Side-chain replacements in a minibinder directed at a plant MATH domain

The starting design was a 68-residue minibinder modelled against a MATH domain-containing protein from flowering plants (Mesangiospermae). Its first and fourth strands paired with separate strands of the target, while its first helix and the preceding loop lay against the target's surface. Binding was never measured, and every structure and outcome described here was computed.

Target sequence: MSDSKVETISRLAQWRIDNFGPCTYRRSESFKVGLWNWHLSIEKNRYLYVRLFPEPGRVLKDQFPIAKFVVRVSNVGVNRRNYVSPVHERLLRTNEDFVWPVESNFQGRFIIDVEFLDLKLCPLNVSTYRESHVSVPFNAVGFTV

Starting design: GRPGIFVVIILVPADPEDPGVFFRAARLIRRERRALRRRGIPSVFFVALRGRLYRYNPREDSISLVPQ

Structure prediction before any mutation:
């Protein structure tokens, strides 16, 4: 429960992950910065993939954020490693607009920081808007036990 | 009779190197779980990928490999 929460102070959001090793995917609880509620998610595959996105269904169609930000991933412990993204500036409409692959094997306990350097509202001009792509759903089997 | 638990297994035929497969699975699971909860149907969700089974934990919003 507590390792799903993100702490925010002004323009800094910090997600402390105490035990990621048994997981392949996790999404943080939402956190508010500026006018928007946000999520972070991580997925371990070949790399550790970090996503930052506004909470689906809570953003009015004409009120998408243009965010300037830096993401940092650091481990806690003896072999301290610290990875810092470039400064990103982009329109974040969906959970597919920002993905950062971290080219290191983070294990155990680590911290994800997002520092928002600027946040502004996308202008209402829809000529730059495009809808997010939704992948075709997977097949599924359901039954009661 | 007694209420049961509806088990859903997401079948993933995708490339295991796909960087978004679990992310997309979780998105689908959250949508379907929400629909089942509105109907009062208790449910558990799994993801099957290349012969391995993963379980979705709604409290953590996480997916983890089921111990073999």
């Amino acid at each position: 429960m507590s390792d799903s929460k993100v702490e925010t102070i002004s323009r800094l959001a910090q997600w402390r992950i105490d035990n990621f090793g048994p997981c392949t995917y996790r999404r943080s609880e939402s956190f508010k910065v500026g006018l928007w509620n946000w999520h972070l998610s991580i997925e371990k595959n070949r790399y550790l993939y970090v996503r930052l996105f506004p909470e689906p269904g809570r953003v009015l169609k004409d009120q998408f954020p243009i965010a300037k930000f830096v993401v940092r991933v650091s481990n806690v412990g003896v072999n301290r490693r610290n990875y810092v993204s470039p400064v990103h500036e982009r329109l974040l409409r969906t959970n597919e607009d920002f993905v950062w692959p971290v080219e290191s094997n983070f294990q155990g306990r680590f911290i994800i920081d997002v520092e928002f350097l600027d946040l502004k509202l996308c202008p209402l001009n829809v000529s730059t808007y495009r809808e997010s792509h939704v992948s075709v759903p997977f097949n599924a089997v359901g039954f009661t036990v | 009779g007694r209420p049961g638990i509806f088990v859903v297994i997401i079948l993933v035929p995708a490339d295991p190197e796909d960087p978004g497969v679990f992310f997309r699975a979780a998105r689908l699971i959250r949508r379907e779980r929400r629909a089942l909860r509105r109907r009062g149907i208790p449910s558990v969700f799994f993801v099957a990928l290349r012969g391995r089974l993963y379980r979705y934990n709604p409290r953590e919003d996480s997916i983890s490999l089921v111990p073999q």

Each variant carried two replacements in the binder and was compared with the template, the best design up to that point.

The pair p.Phe6Arg and p.Asp18Thr was predicted to be favorable for binding. On the first strand, Phe6 had packed on target Gly142 and Phe143, whereas arginine hydrogen-bonded to target Thr144, plausibly a better use of a position beside a hydroxyl group. In the loop, Thr18 retained the backbone hydrogen bond to target Asn45. Both replacements entered the template.

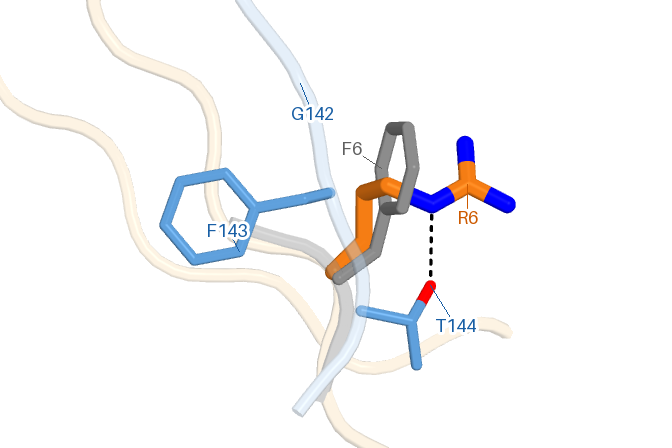
The p.Phe6Arg replacement beside target Gly142, Phe143 and Thr144, with the old side chain gray, the new one orange and target residues blue. These views use one predicted model apiece and draw its polar contacts as dashes; some don't hold up in repeat predictions, and the text doesn't count them.

For p.Arg6Glu with p.Ala25Arg, the computed call was far worse. No reliable binding arrangement emerged. The charge at position 6 had been reversed, and helix residue Ala25, which rested on target Phe138, had become much larger. Crowding there was possible, but either change could have been responsible.

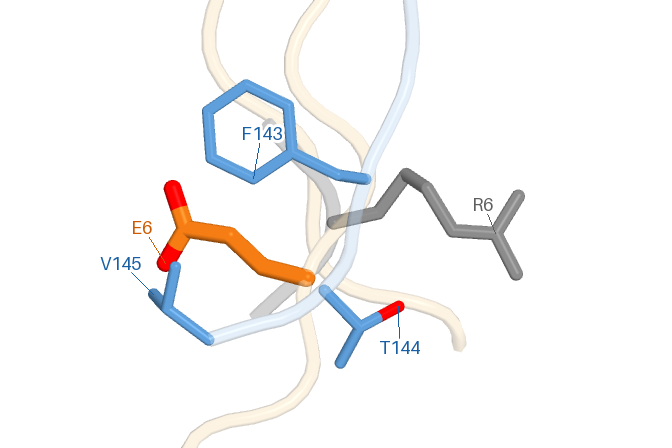
The p.Arg6Glu replacement, overlaid on the template's pose, near target Phe143, Thr144 and Val145.

In silico, p.Gly20His with p.Val21Asp lowered affinity sharply. Both original residues, at the entry to the helix, had made backbone hydrogen bonds to target Glu43. These disappeared: His20 packed on target Asn45, and Asp21 brought a negative charge close to Glu43, probably repelling it. The fourth strand also lost contact with target Pro22.

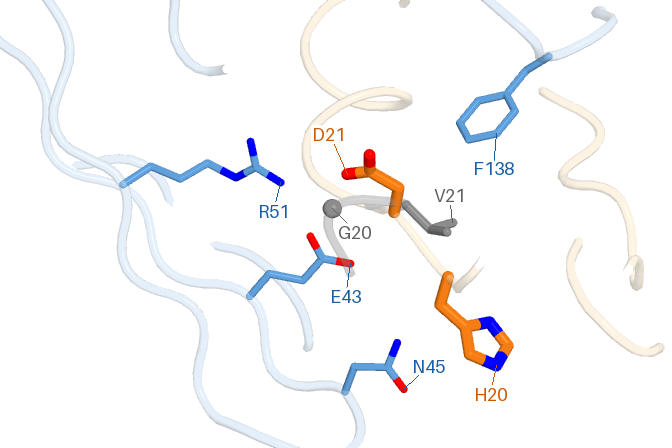
The p.Gly20His and p.Val21Asp replacements near target Glu43, Asn45, Arg51 and Phe138, with the old binder overlaid on the new pose.

On this prediction, p.Glu60Arg with p.Ile63Val left binding about the same, and the template was retained. Loop residue Glu60 had hardly reached the target; arginine formed a salt bridge with target Asp3 and a backbone hydrogen bond to target Arg26, but approached the latter's like charge. Val63 preserved the fourth strand's pairing with target Thr24 and Tyr25, although the shorter side chain packed only on Tyr25.

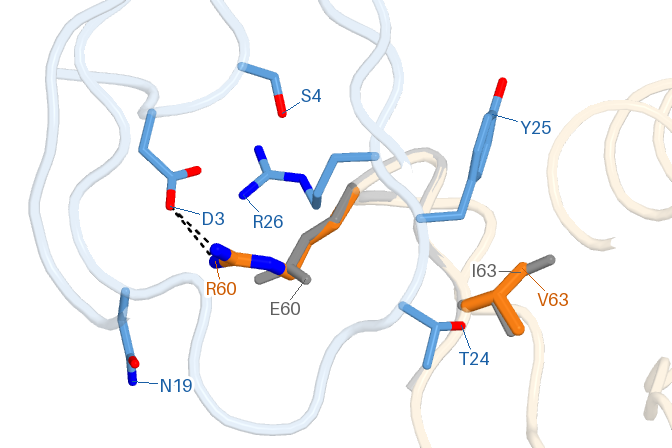
The p.Ile63Val and p.Glu60Arg replacements near target Asp3, Thr24, Tyr25 and Arg26.

For the variant carrying p.Pro19Asn and p.Arg27Glu, predicted affinity rose. Asn19 kept the proline's packing on target Tyr49, and its amide added a hydrogen bond to target Arg51. On the helix, Glu27 still hydrogen-bonded to target Asn95 but gave up the arginine's salt bridge with target Glu96. The new loop bond offered the readier explanation, though it was not tested alone. Both replacements were carried forward.

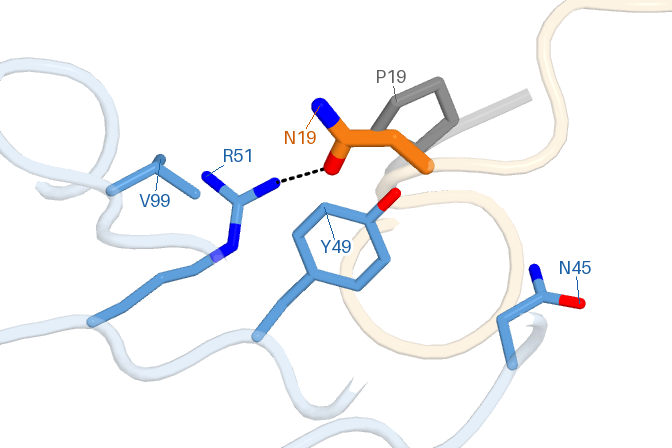
The p.Pro19Asn replacement among target Asn45, Tyr49, Arg51 and Val99.

Combining p.Phe22Tyr and p.Arg30Ala was computed to be highly unfavorable, and the binder could not be placed with confidence. Both positions lay on the helix. Phe22 had packed on target Thr24 and Glu43, where an added hydroxyl may not have fitted. Arg30 had hydrogen-bonded to target Tyr25 and packed on target Arg27, neither of which alanine could reproduce.

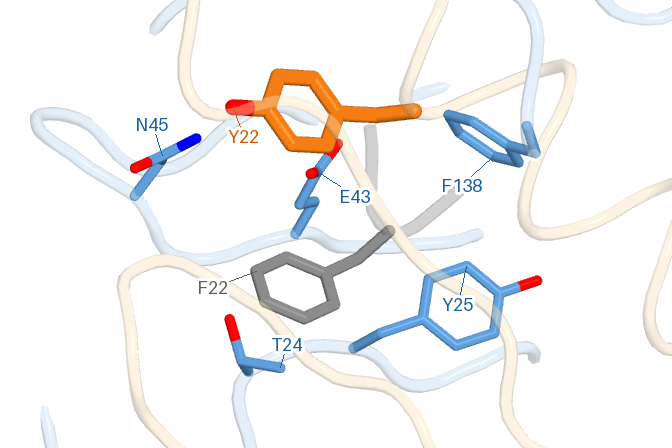
The p.Phe22Tyr replacement, overlaid on the template's pose, near target Thr24, Tyr25 and Glu43.

The prediction for p.Phe23Tyr with p.Ile63Trp was far worse, with no dependable pose. Helix residue Phe23 had nestled among target Tyr25, Arg51, Phe53 and Asn95, while Ile63 lay against target Thr24 and Tyr25. Both replacements added bulk around the same tyrosine, suggesting that space there was limited.

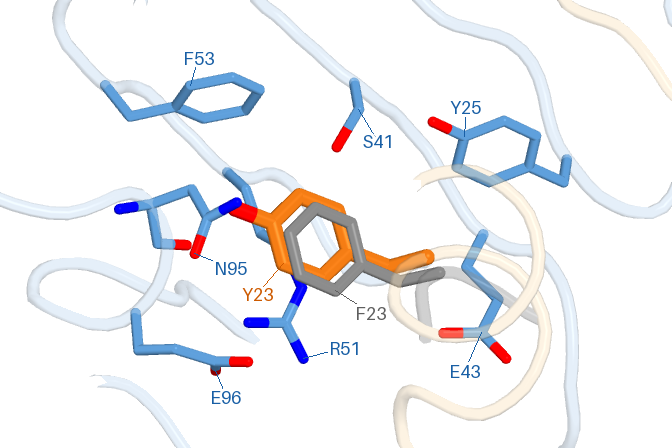
The p.Phe23Tyr replacement, overlaid on the template's pose, among target Tyr25, Arg51, Phe53 and Asn95.

Introducing p.Ala26Pro and p.Ser64Glu was expected to lower affinity greatly, and the modelled placement became uncertain. Ala26 had packed on target Tyr25 from within the helix, which proline, lacking an amide hydrogen, would tend to distort. On the fourth strand, glutamate put a longer, charged group where serine had touched target Pro22.

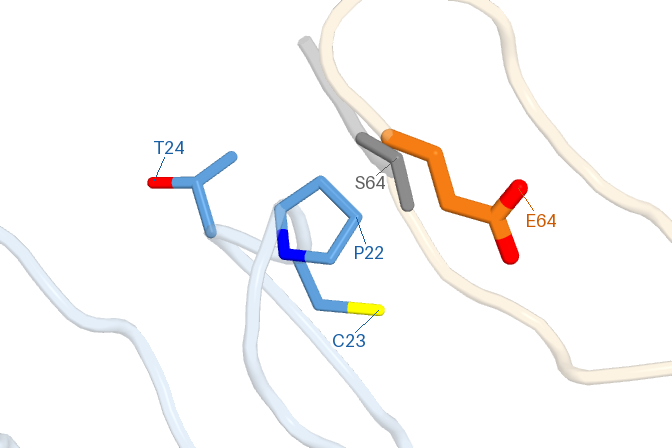
The p.Ser64Glu replacement, overlaid on the template's pose, beside target Pro22, Cys23 and Thr24.

As modelled, p.Leu11Ser with p.Phe22Arg made binding much weaker, leaving no trustworthy complex. Leu11 had paired with the backbone of target Asn139 and packed on Asn139 and Val141, a surface that serine could cover less well. Arginine at position 22 substituted a flexible, charged chain for the ring that had lain against target Thr24 and Glu43.

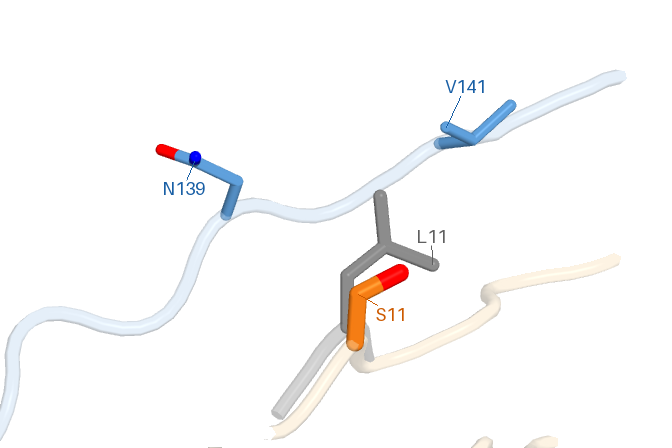
The p.Leu11Ser replacement, overlaid on the template's pose, beside target Asn139 and Val141.

With p.Ile5Tyr and p.Arg6Tyr, computed affinity fell relative to the template. Tyr5 maintained the backbone bond to target Val145. Tyr6 lost the hydrogen bond to target Thr144 and packed on target Gly142 and Phe143, as the original phenylalanine had. This was consistent with a preference for arginine over an aromatic ring, although Tyr5 may have contributed.

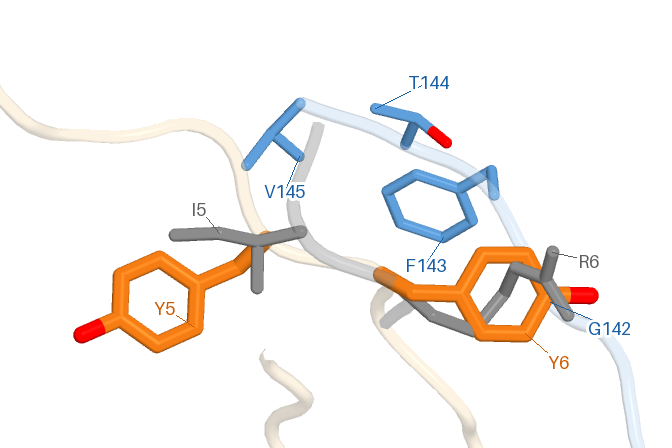
The p.Ile5Tyr and p.Arg6Tyr replacements along target residues Gly142 to Val145.

Together, p.Leu11Thr and p.Tyr54Arg had essentially no predicted effect and were not adopted. Thr11 lost the leucine's steady contacts with target Asn139 and Val141, while Arg54, on the third strand, packed on target Thr24 as tyrosine had. Binder Arg24 gained a possibly compensating salt bridge to target Glu96. Leucine thus seemed dispensable, which cast more suspicion on p.Phe22Arg in the earlier pair.

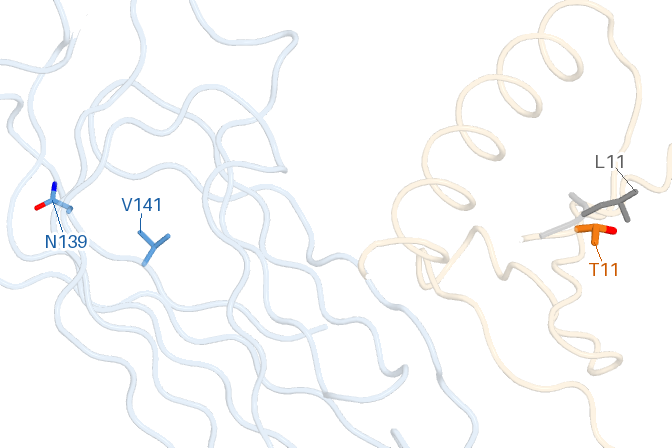
The p.Leu11Thr replacement beside target Asn139 and Val141.

For p.Asn19Arg with p.Asp61Arg, the modelled verdict was worse. Arg19 still packed on target Tyr49 and reached target Val99 and Glu96, but exchanged its hydrogen bond to target Arg51 for proximity between like charges. On the fourth strand, Arg61 traded the salt bridge with target Arg27 for one with target Glu29. Repulsion from the two target arginines may have outweighed the gains, and the helix also lost hydrogen bonds to target Asn95 and Tyr25.

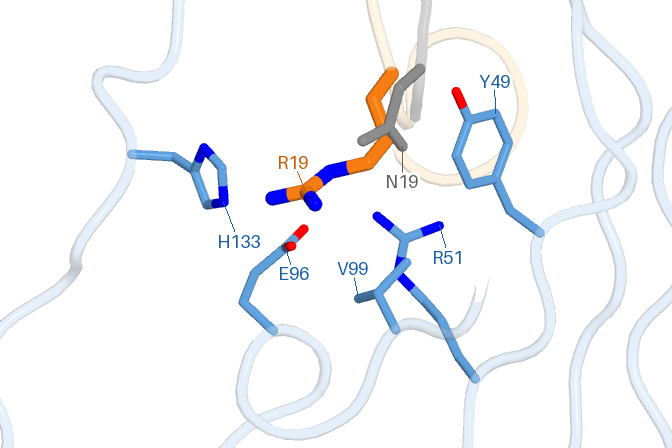
The p.Asn19Arg replacement among target Tyr49, Arg51, Glu96 and Val99.

In silico, p.Phe23Leu with p.Asp61Glu reduced affinity. Leucine still packed on target Tyr25, Arg51 and Asn95 but no longer reached target Phe53, and binder Arg30 lost its bond to Tyr25. Because Glu61 reproduced the aspartate's contacts with target Arg27, incomplete filling of the site at position 23 was the likelier cause.

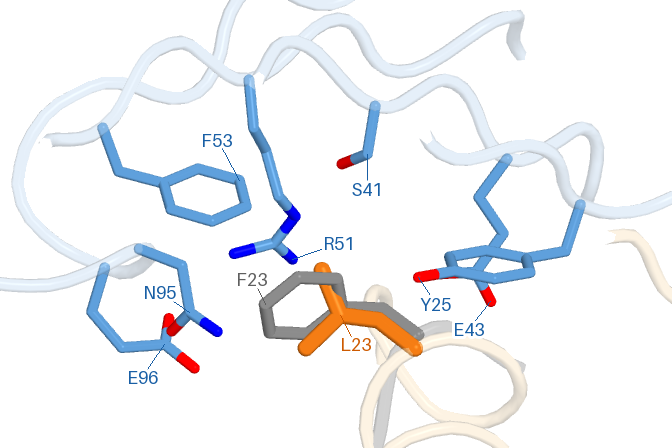
The p.Phe23Leu replacement among target Tyr25, Arg51, Phe53 and Asn95.

The prediction indicated much weaker binding for p.Ile10His with p.Val21Arg, and gave no convincing pose. Ile10 had supplied a nonpolar first-strand contact with target Phe138, for which histidine may have been too polar. Arginine at position 21 was opposite in charge to target Glu43, but valine had bonded to that residue through its backbone, so charge complementarity need not have helped.

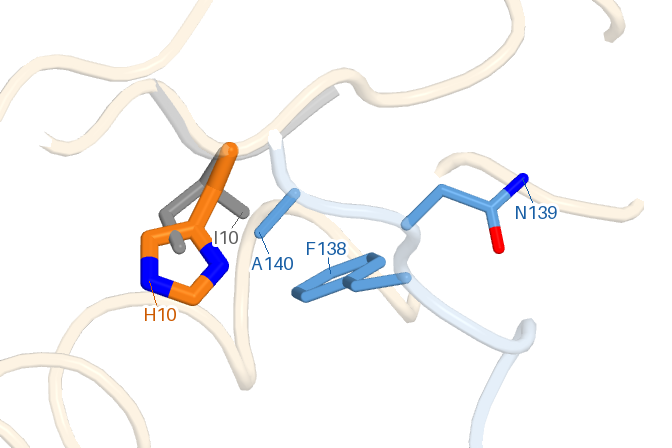
The p.Ile10His replacement, overlaid on the template's pose, near target Phe138, Asn139 and Ala140.

For the p.Arg24Phe and p.Glu60Asp variant, expected affinity fell. On the helix, Phe24 kept the packing on target Phe138, added target Glu96 and Val134, and removed a positive charge near target Arg51. Asp60 engaged target Arg26 but approached the like charge of target Asp3. The contacts did not clearly explain the decline, although binder Asn19 lost its bond to Arg51.

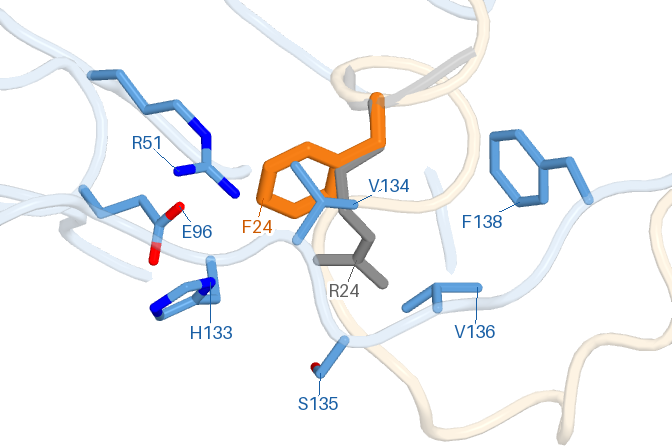
The p.Arg24Phe replacement among target Arg51, Glu96, Val134 and Phe138.

The loop replacements p.Pro16Glu and p.Thr18Asp were predicted to be favorable, and both joined the template. Glu16 packed on target Phe138, where proline had made no stable contact. Asp18 kept the backbone bond to target Asn45 and added hydrogen bonds to Asn45, Tyr49 and the Arg46 backbone, packing against all three. Aspartate had made only the backbone bond in the starting design, so its new network probably depended on the altered loop around it.

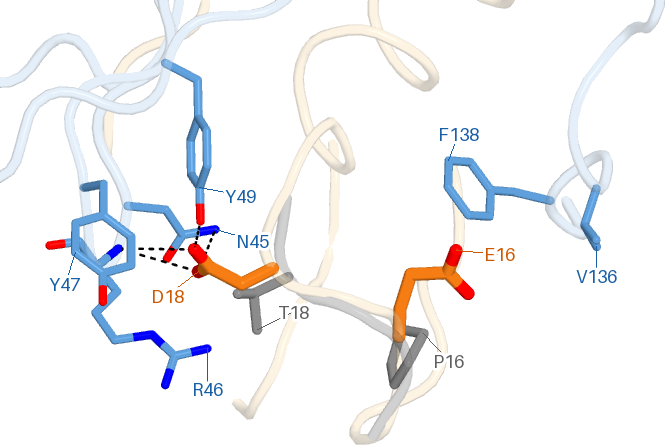
The p.Thr18Asp and p.Pro16Glu replacements near target Asn45, Arg46, Tyr49 and Phe138.

For p.Val7Pro with p.Asp18Thr, the computed call was far worse. Threonine reduced the loop network to the backbone bond with target Asn45. Pro7 stayed in contact with target Phe143, but binder Ile5 and Arg6 lost their bonds to target Val145 and Thr144. Since earlier templates had tolerated Thr18, disturbance of the first strand by proline probably added to the loss.

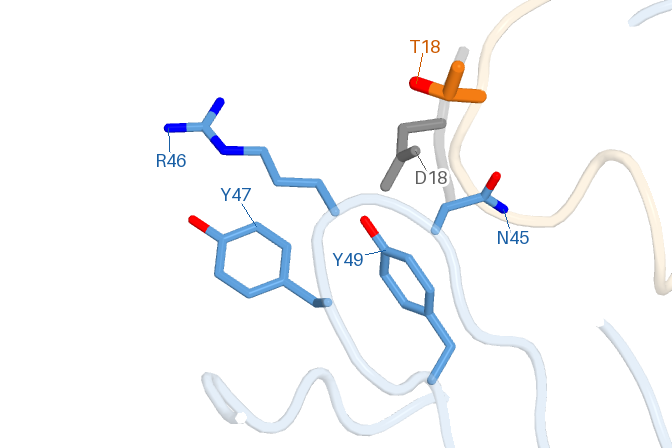
The p.Asp18Thr replacement beside target Asn45, Arg46, Tyr47 and Tyr49.

The best design was therefore the template obtained with p.Pro16Glu and p.Thr18Asp. It differed from the start by p.Phe6Arg, p.Pro16Glu, p.Pro19Asn and p.Arg27Glu, and was predicted to bind far better, through a confidently modelled interface.

Final design: GRPGIRVVIILVPADEEDNGVFFRAAELIRRERRALRRRGIPSVFFVALRGRLYRYNPREDSISLVPQ

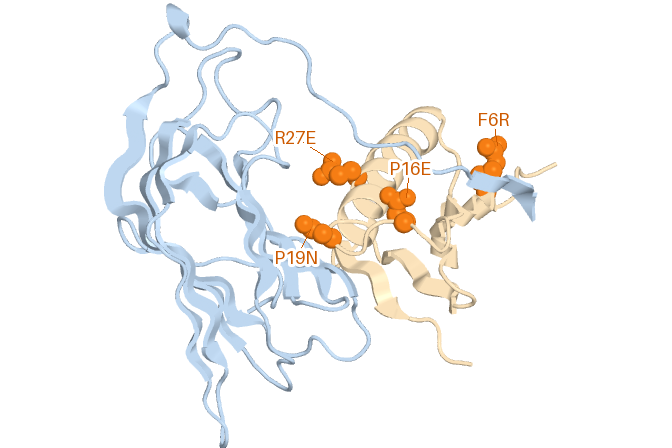
The final complex, with the target pale blue, the binder pale orange and side chains that differ from the start as orange spheres.

Because replacements were always paired, individual preferences remained inferences. The predictions favored backbone pairing on both sides of the site, with binder residues 5 to 11 along target Asn139 to Val145 and residues 61 to 65 along target Pro22 to Arg27. On these strands they favored arginine at position 6 for target Thr144, isoleucine at 10 for target Phe138, aspartate at 61 for target Arg27 and a branched aliphatic residue at 63. In the binder's loop, Glu16 met target Phe138, and short hydrogen-bonding side chains at 18 and 19 suited target Asn45, Tyr49 and Arg51. The preferred helix presented the backbone of Gly20 to Phe22 to target Glu43, with phenylalanines at 22 and 23 and Arg30 around target Tyr25, and alanines at 25 and 26. Positions 11, 54 and 60 appeared more permissive. The predictions argued against proline within the first strand or helix, added bulk at close-packed positions, an acidic residue beside target Glu43, and arginines at 19 and 61 facing the target's own positive charges.